Side-chain swaps in an antibody Fv against a Gordonia ArsR-type protein

The target is an HTH ArsR-type domain-containing protein from Gordonia, or possibly one domain of it: MSDFDADSWAARFTLLSDPTRLRLVAEMHAHPGSTVAELAAAIGITENAASQSIRALRDQGWVRSEKMGRMVHYEVVGDAIVHRILHDIIGVGHISPAHGHDHAHP

The starting Fv has the following heavy (H:) and light (L:) chains, each numbered sequentially: VH: EVKLEESGGGLVQPGGSLKLSCAASGFTFSDYGMSWVRQTPDKRLELVAATAGKVSKSYYPDSVKGRFTISRDRAKNTLYLQMSSLKSEDTAMYYCTRSDPGSTDGEFYWGQGTLVTVSA VL: DIVMTQSQKFMSTSVGDRVTVTCKASQNVEDDLAWYQQKPGQSPKGLIYSATNRQSGVPDRFIGSGSGTDFTLTISNVQSGDLAEYFCQQYYDMPETFGAGTKLELK

The predicted pose of the binder on its target:
Amino acid sequence: MSDFDADSWAARFTLLSDPTRLRLVAEMHAHPGSTVAELAAAIGITENAASQSIRALRDQGWVRSEKMGRMVHYEVVGDAIVHRILHDIIGVGHISPAHGHDHAHP
Amino acid sequence: EVKLEESGGGLVQPGGSLKLSCAASGFTFSDYGMSWVRQTPDKRLELVAATAGKVSKSYYPDSVKGRFTISRDRAKNTLYLQMSSLKSEDTAMYYCTRSDPGSTDGEFYWGQGTLVTVSA
Amino acid sequence: DIVMTQSQKFMSTSVGDRVTVTCKASQNVEDDLAWYQQKPGQSPKGLIYSATNRQSGVPDRFIGSGSGTDFTLTISNVQSGDLAEYFCQQYYDMPETFGAGTKLELK
Repeated sequence: MSDFDADSWAARFTLLSDPTRLRLVAEMHAHPGSTVAELAAAIGITENAASQSIRALRDQGWVRSEKMGRMVHYEVVGDAIVHRILHDIIGVGHISPAHGHDHAHP
Repeated sequence: EVKLEESGGGLVQPGGSLKLSCAASGFTFSDYGMSWVRQTPDKRLELVAATAGKVSKSYYPDSVKGRFTISRDRAKNTLYLQMSSLKSEDTAMYYCTRSDPGSTDGEFYWGQGTLVTVSA
Repeated sequence: DIVMTQSQKFMSTSVGDRVTVTCKASQNVEDDLAWYQQKPGQSPKGLIYSATNRQSGVPDRFIGSGSGTDFTLTISNVQSGDLAEYFCQQYYDMPETFGAGTKLELK
């Protein structure tokens, strides 16, 4: 792939290096079409903080939005590459220390 | 030219089901919110379902929530309304409409309608 | 729900006259208001969006005005083809809601 844009992808991944933005993306993936208020409540931050993080994610092509009535609804973009990346990242969150131990010793 | 063509209306008994279709052309279907609006015999207009264009969000008023489902097939540029548990109050002309989802002209479009009659 | 009120169910007019159709919202809808024309046996046709903007193909004798809660559709130089029912609609908040309509008739 002679036209791979490392600078563009580096900027996109820099946004995801923040735990709050990762939690927002994971919540949007699980609950497509959530509002700022719903996302803020789900991850335990203020609506202003959620709005600022979501704007950054949208500007770098991770999420999309649409107004319906007065409310804006957010969703992970439909891009196949973005979906593959996020699917793998979200799946990692199901690996926990508890499920890897078969030994029962007092 | 924006075109919306509804079909699937007819006569049905109370408790019955129907699925309405709306074939859309002349615009980028996936970019626009779409709605079903009905006109009752007294000429009143009311929203019965709306769905966003770009995100997976739909709205139903209480009068039809749980009984009606709006959906779209983006590959076929077709909007649907699945109606169940139909009542005599659901008798109306059903219109497919394109919402104003922030296009530069902001224009609203209506199909010609399909009649649903719910009668014993 | 936002209630849209068109206080006149019927209005009588003559060809060449000016007529004003009113629409009031129960709360502020900014300029998220549309007007539709419905002729007998036909579906509604978009006339005005964003309170004042004519849709493509609508004659300039149709003038929308107002903002907030009070809106008007003025039809100047009324023609026989304008004899129809006119509906306002707010799309500020869900559900979108409609006025009950005003039917324009010949005297």

All structures and binding outcomes described here are computed, and none has been measured.

For L:Asp93Asn with L:Met94Phe, predicted binding is lower than in the starting design. Both CDR-L3 positions keep their partners on the target, whose residues carry no prefix: L:93 lies against Arg70, and L:94 against Met68 and Gly69. Losing a negative charge beside arginine could be costly, as could replacing flexible methionine with a rigid ring, but the mutant cannot separate the two. The starting design remains the running best.

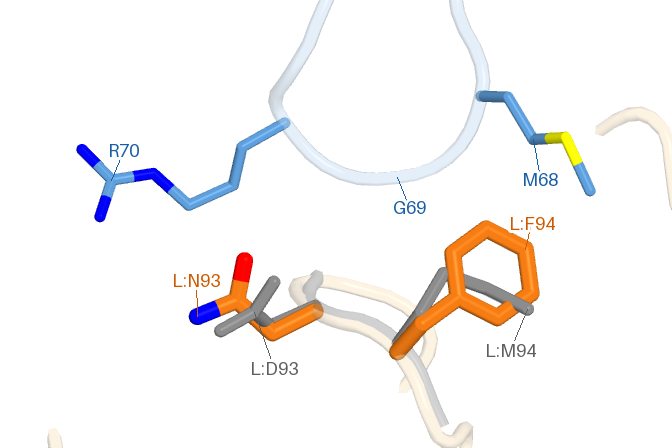
L:Asp93Asn and L:Met94Phe near target Met68, Gly69 and Arg70, with the old binder laid onto the new pose (old side chains gray, new ones orange, target blue). Only one of the repeated predictions is pictured each time, with dashes for its possible hydrogen bonds; the text goes by what most predictions agree on, which may be fewer bonds.

Consider H:Ala52Leu with H:Ser56His in CDR-H2, which tends to improve modelled binding. Alanine touches only Glu66, whereas leucine also reaches Met68 and His73. Histidine retains serine's backbone and side-chain hydrogen bonds to Glu75 while resting against that residue, and H:Tyr59 now meets Met68. Fuller coverage of the target's strands probably explains the gain, and both swaps enter the running best.

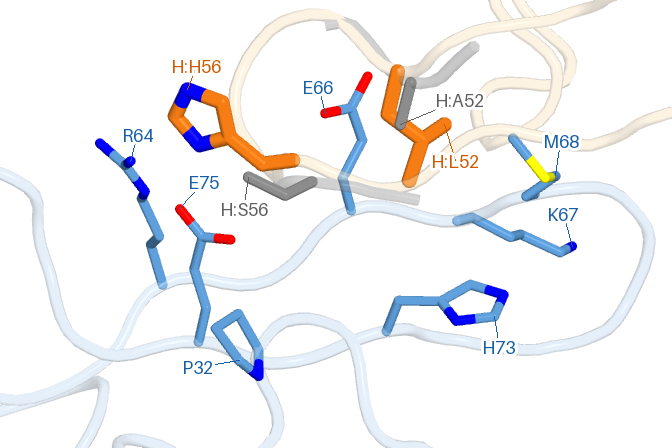
H:Ala52Leu and H:Ser56His, with target residues including Glu66, Met68, His73 and Glu75.

Against the target, the H:Tyr59Met mutant is predicted to perform on par with the running best. Methionine takes over tyrosine's contact with Met68, suggesting that either offers adequate nonpolar surface, while L:Met94 loses touch with Gly69. The swap is not adopted here.

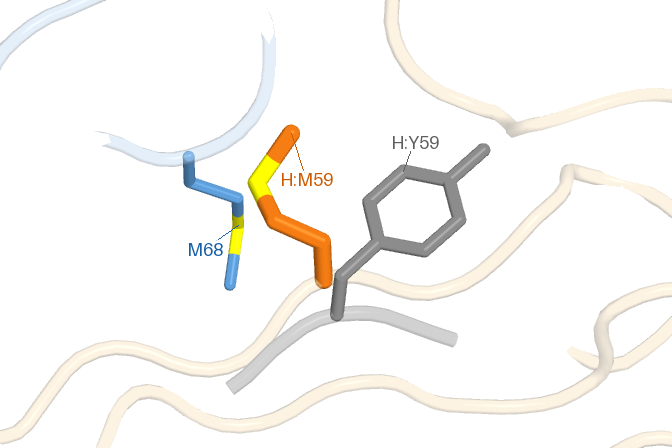
H:Tyr59Met beside target Met68.

On this prediction, H:Lys57Tyr together with H:Tyr59Met would make binding stronger. In the running best the lysine touches only His73, but tyrosine spans Gly33, Met68 and His73, a patch that plausibly suits a broad ring. H:Met59 again lies against Met68. Since that swap is neutral alone, the tyrosine is the likelier source of the gain. Both are carried forward.

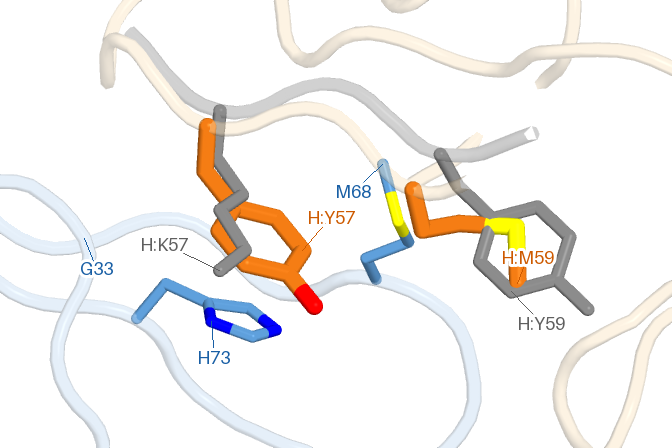
H:Lys57Tyr and H:Tyr59Met with target Gly33, Met68 and His73.

The predicted effect of H:Leu52Trp with H:Gly53Arg is strongly unfavorable. The mutant has no reliable docked position, so its contacts are unknown. In the running best, leucine sits among Glu66, Met68 and His73, and the glycine backbone hydrogen-bonds to Glu66. Either larger side chain might prevent this close approach, and the pair is dropped.

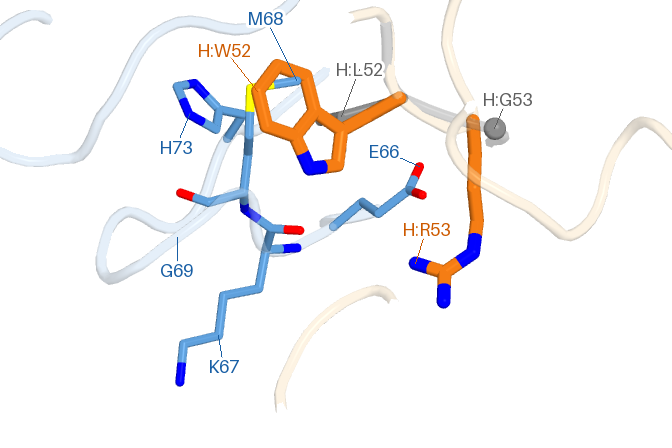
H:Leu52Trp and H:Gly53Arg laid onto the earlier pose, near target Glu66, Met68 and His73.

Once H:Val55His and H:Tyr57Thr are made, the modelled interaction is severely undermined, and no trustworthy complex emerges. Valine normally nestles among Arg64, Ser65, Glu66, His73 and Glu75, with a backbone hydrogen bond to Glu66. Histidine may fit poorly there, and threonine is probably too short to cover the patch under the tyrosine. Neither is kept.

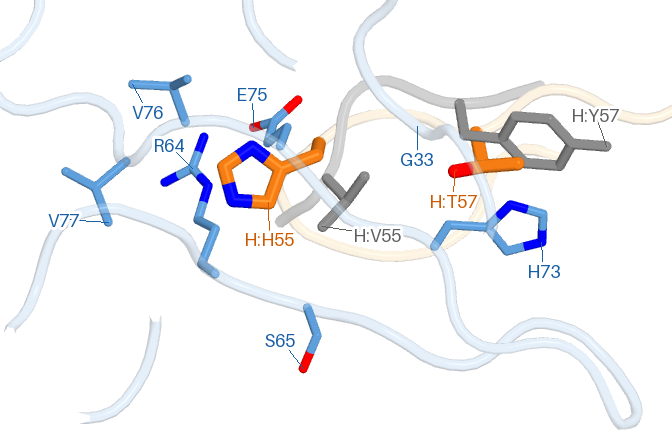
H:Val55His and H:Tyr57Thr laid onto the earlier pose, near target Gly33, Arg64, Ser65, His73 and Glu75.

For H:Val55Tyr alone, predicted binding is far lower, again without a dependable pose. Replacing this valine is therefore enough to upset the modelled interface. Together with the histidine mutant, the result suggests that the space between the Arg64–Glu66 and His73–Glu75 stretches accepts a compact branched side chain but not a ring. The valine stays.

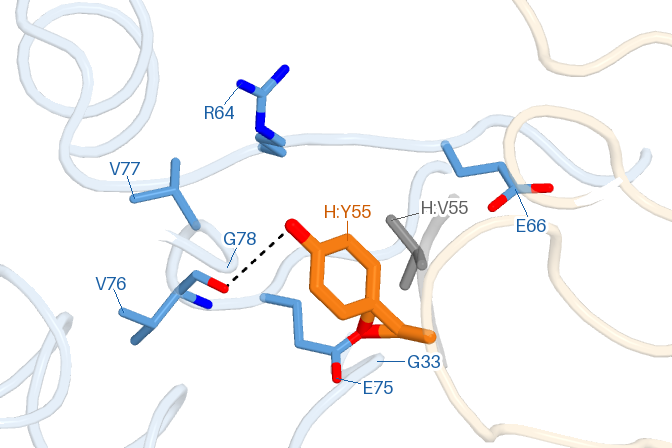
H:Val55Tyr with target residues including Arg64, Glu66 and Glu75.

Consider H:Gly33Leu with H:Leu52Phe, which worsens expected binding sharply and leaves the Fv's placement uncertain. The CDR-H1 glycine only grazes Glu66, and the leucine it joins at the interface, H:Leu52, already contacts that residue, Met68 and His73. Added bulk at either position could crowd the area around Glu66, so blame cannot be assigned. Both swaps are discarded.

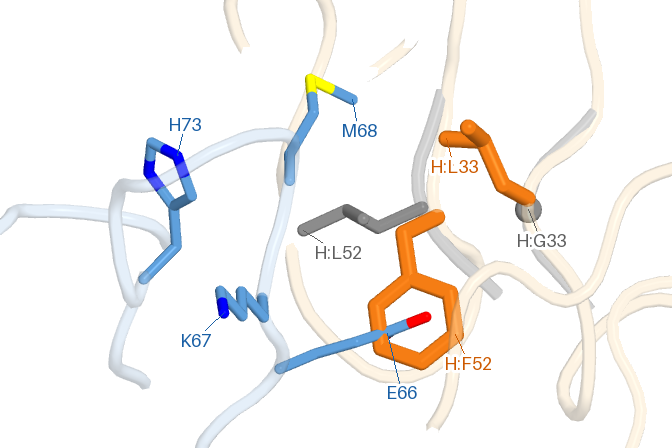
H:Gly33Leu and H:Leu52Phe laid onto the earlier pose, near target Glu66, Lys67, Met68 and His73.

Against the target, the mutant with H:Leu52Glu and H:Lys54Trp is predicted to perform far worse than the running best, which stands. No credible pose is found. Glutamate would put a negative charge beside Glu66 and remove a nonpolar partner for Met68. The lysine bonds to Arg64 and Glu66 through its backbone, which tryptophan could in principle preserve, but the swap adds bulk and removes a positive charge near Glu66.

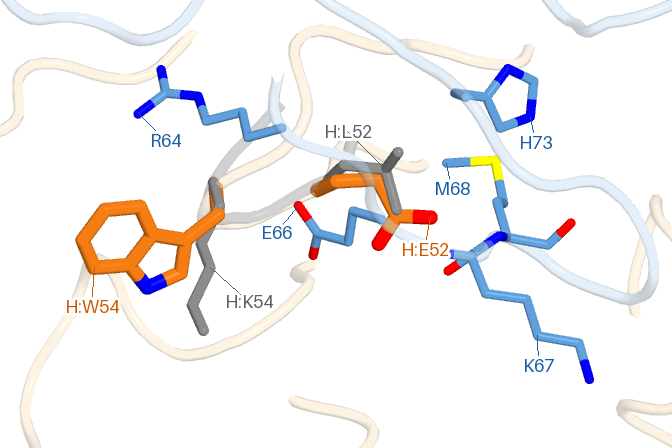
H:Leu52Glu and H:Lys54Trp laid onto the earlier pose, near target Arg64, Glu66, Met68 and His73.

On this prediction, H:Tyr57Val would make binding weaker. Valine still touches Gly33 and His73 but no longer reaches Met68, and closer contact between H:His56 and Glu75 does not compensate. This single swap supports the inference that tyrosine's value lies in spanning the whole patch, and tyrosine is retained.

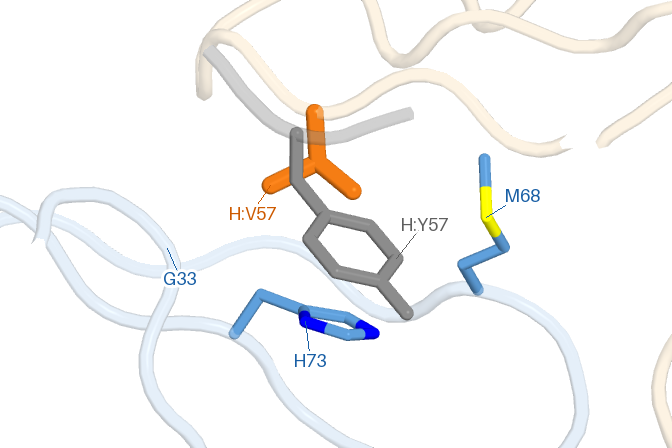
H:Tyr57Val with target Gly33, Met68 and His73.

The computed effect of H:Lys54Asn with L:Tyr91Gln is unfavorable. Asparagine keeps the backbone hydrogen bonds to Arg64 and Glu66, and glutamine skims Gly69 much as tyrosine does. The contacts do not explain the decline, although the lost positive charge near Glu66 may contribute. The running best is unchanged.

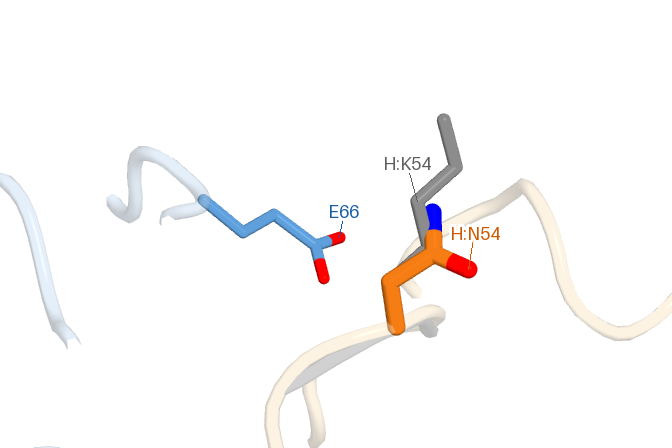
H:Lys54Asn beside target Glu66.

Once L:Glu96Ser is made, the predicted interaction is strengthened. Neither side chain at this CDR-L3 position contacts the target consistently, so the contacts offer no explanation. Removing a charge might act indirectly, perhaps on the shape of the loop. The serine joins the running best.

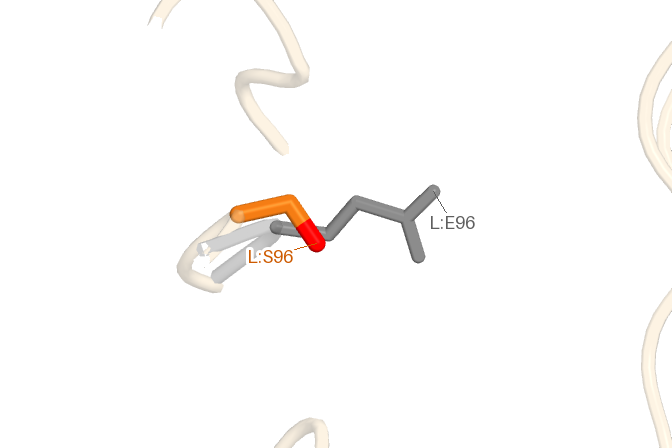
L:Glu96Ser, with no target residue close enough to be drawn.

For L:Tyr91His with L:Met94Pro, predicted binding is about steady. Histidine, like tyrosine, only brushes Gly69, and proline maintains methionine's contact with Met68, although H:Ala50 loses its own. A smaller nonpolar residue thus appears sufficient at L:94, but with no clear gain neither swap is taken up.

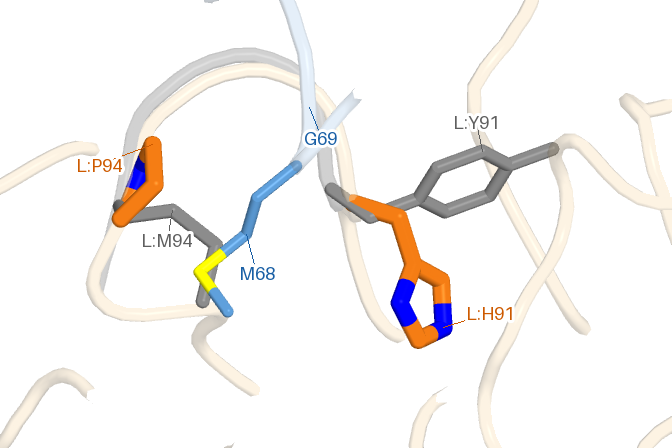
L:Tyr91His and L:Met94Pro with target Met68 and Gly69.

Consider H:His56Val with L:Tyr92Ser, which tends to worsen modelled binding. Valine keeps the backbone hydrogen bond to Glu75 but cannot supply the side-chain one. Serine preserves the main-chain pairing with Arg70 and trades tyrosine's packing for a hydrogen bond. Arg70 also gains a backbone hydrogen bond with L:Asn28 and a salt bridge with L:Glu30. These additions apparently fail to offset what is lost at one or both positions, and the mutant is set aside.

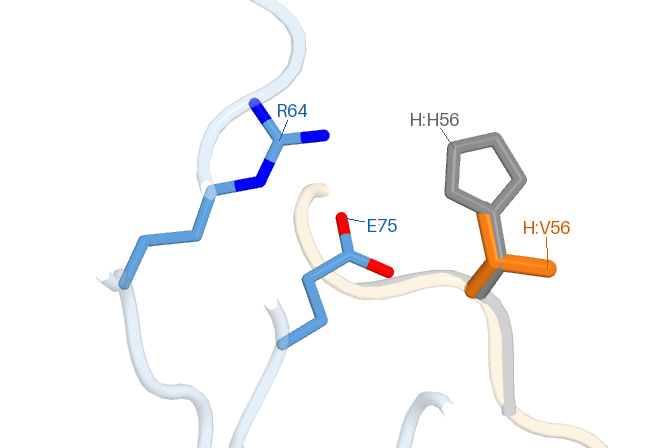
H:His56Val with target Arg64 and Glu75.

Against the target, the mutant with L:Tyr91Val and L:Tyr92Arg is predicted to perform on par with the running best and does not replace it. Valine remains at the fringe of Gly69. Arginine keeps both the main-chain bond and the packing with Arg70, despite bringing like charges together, which suggests that these contacts matter more than an aromatic ring.

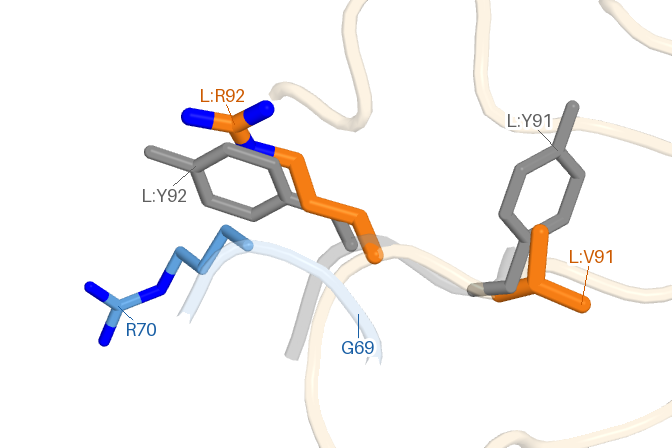
L:Tyr91Val and L:Tyr92Arg with target Gly69 and Arg70.

The best design overall carries H:Ala52Leu, H:Ser56His, H:Lys57Tyr, H:Tyr59Met and L:Glu96Ser. It is predicted to bind far better than the start, with moderate confidence in the interface, and has this sequence: VH: EVKLEESGGGLVQPGGSLKLSCAASGFTFSDYGMSWVRQTPDKRLELVAATLGKVHYSMYPDSVKGRFTISRDRAKNTLYLQMSSLKSEDTAMYYCTRSDPGSTDGEFYWGQGTLVTVSA VL: DIVMTQSQKFMSTSVGDRVTVTCKASQNVEDDLAWYQQKPGQSPKGLIYSATNRQSGVPDRFIGSGSGTDFTLTISNVQSGDLAEYFCQQYYDMPSTFGAGTKLELK

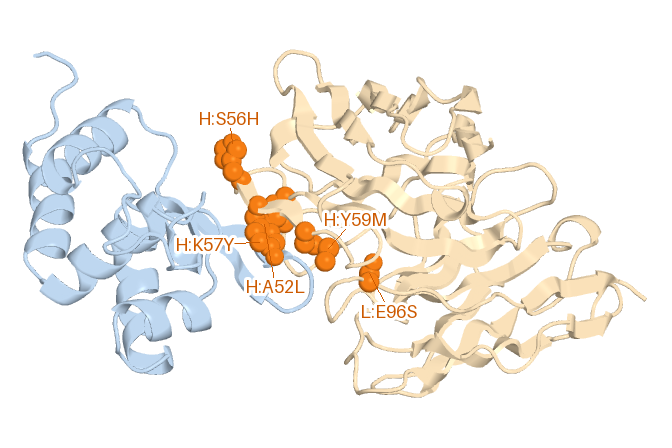
The final complex, with the target pale blue, the binder pale orange and the side chains that differ from the start as orange spheres.

The predictions favor a binder whose CDR-H2 lies closely along the target's strands, with backbone hydrogen bonds from H:53 through H:56 to Arg64, Glu66 and Glu75. They favor compact valine at H:55, a medium-sized aliphatic residue at H:52, a hydrogen-bonding side chain toward Glu75 at H:56, and a broad ring at H:57 across Gly33, Met68 and His73. Met68 suits nonpolar neighbors, supplied also by H:Ala50, H:Met59 and L:Met94. Arg70 is held by the backbone and a long side chain at L:92 and by L:Asp93, which forms a salt bridge with it in the final model. Serine is preferred to glutamate at L:96.

The clearest things to avoid are a ring at H:55 and a short side chain at H:57. On the weaker evidence of paired swaps, the predictions also disfavor aromatic or acidic residues at H:52, bulk at H:Gly33 or H:Gly53, and loss of the charges at H:Lys54 or L:Asp93.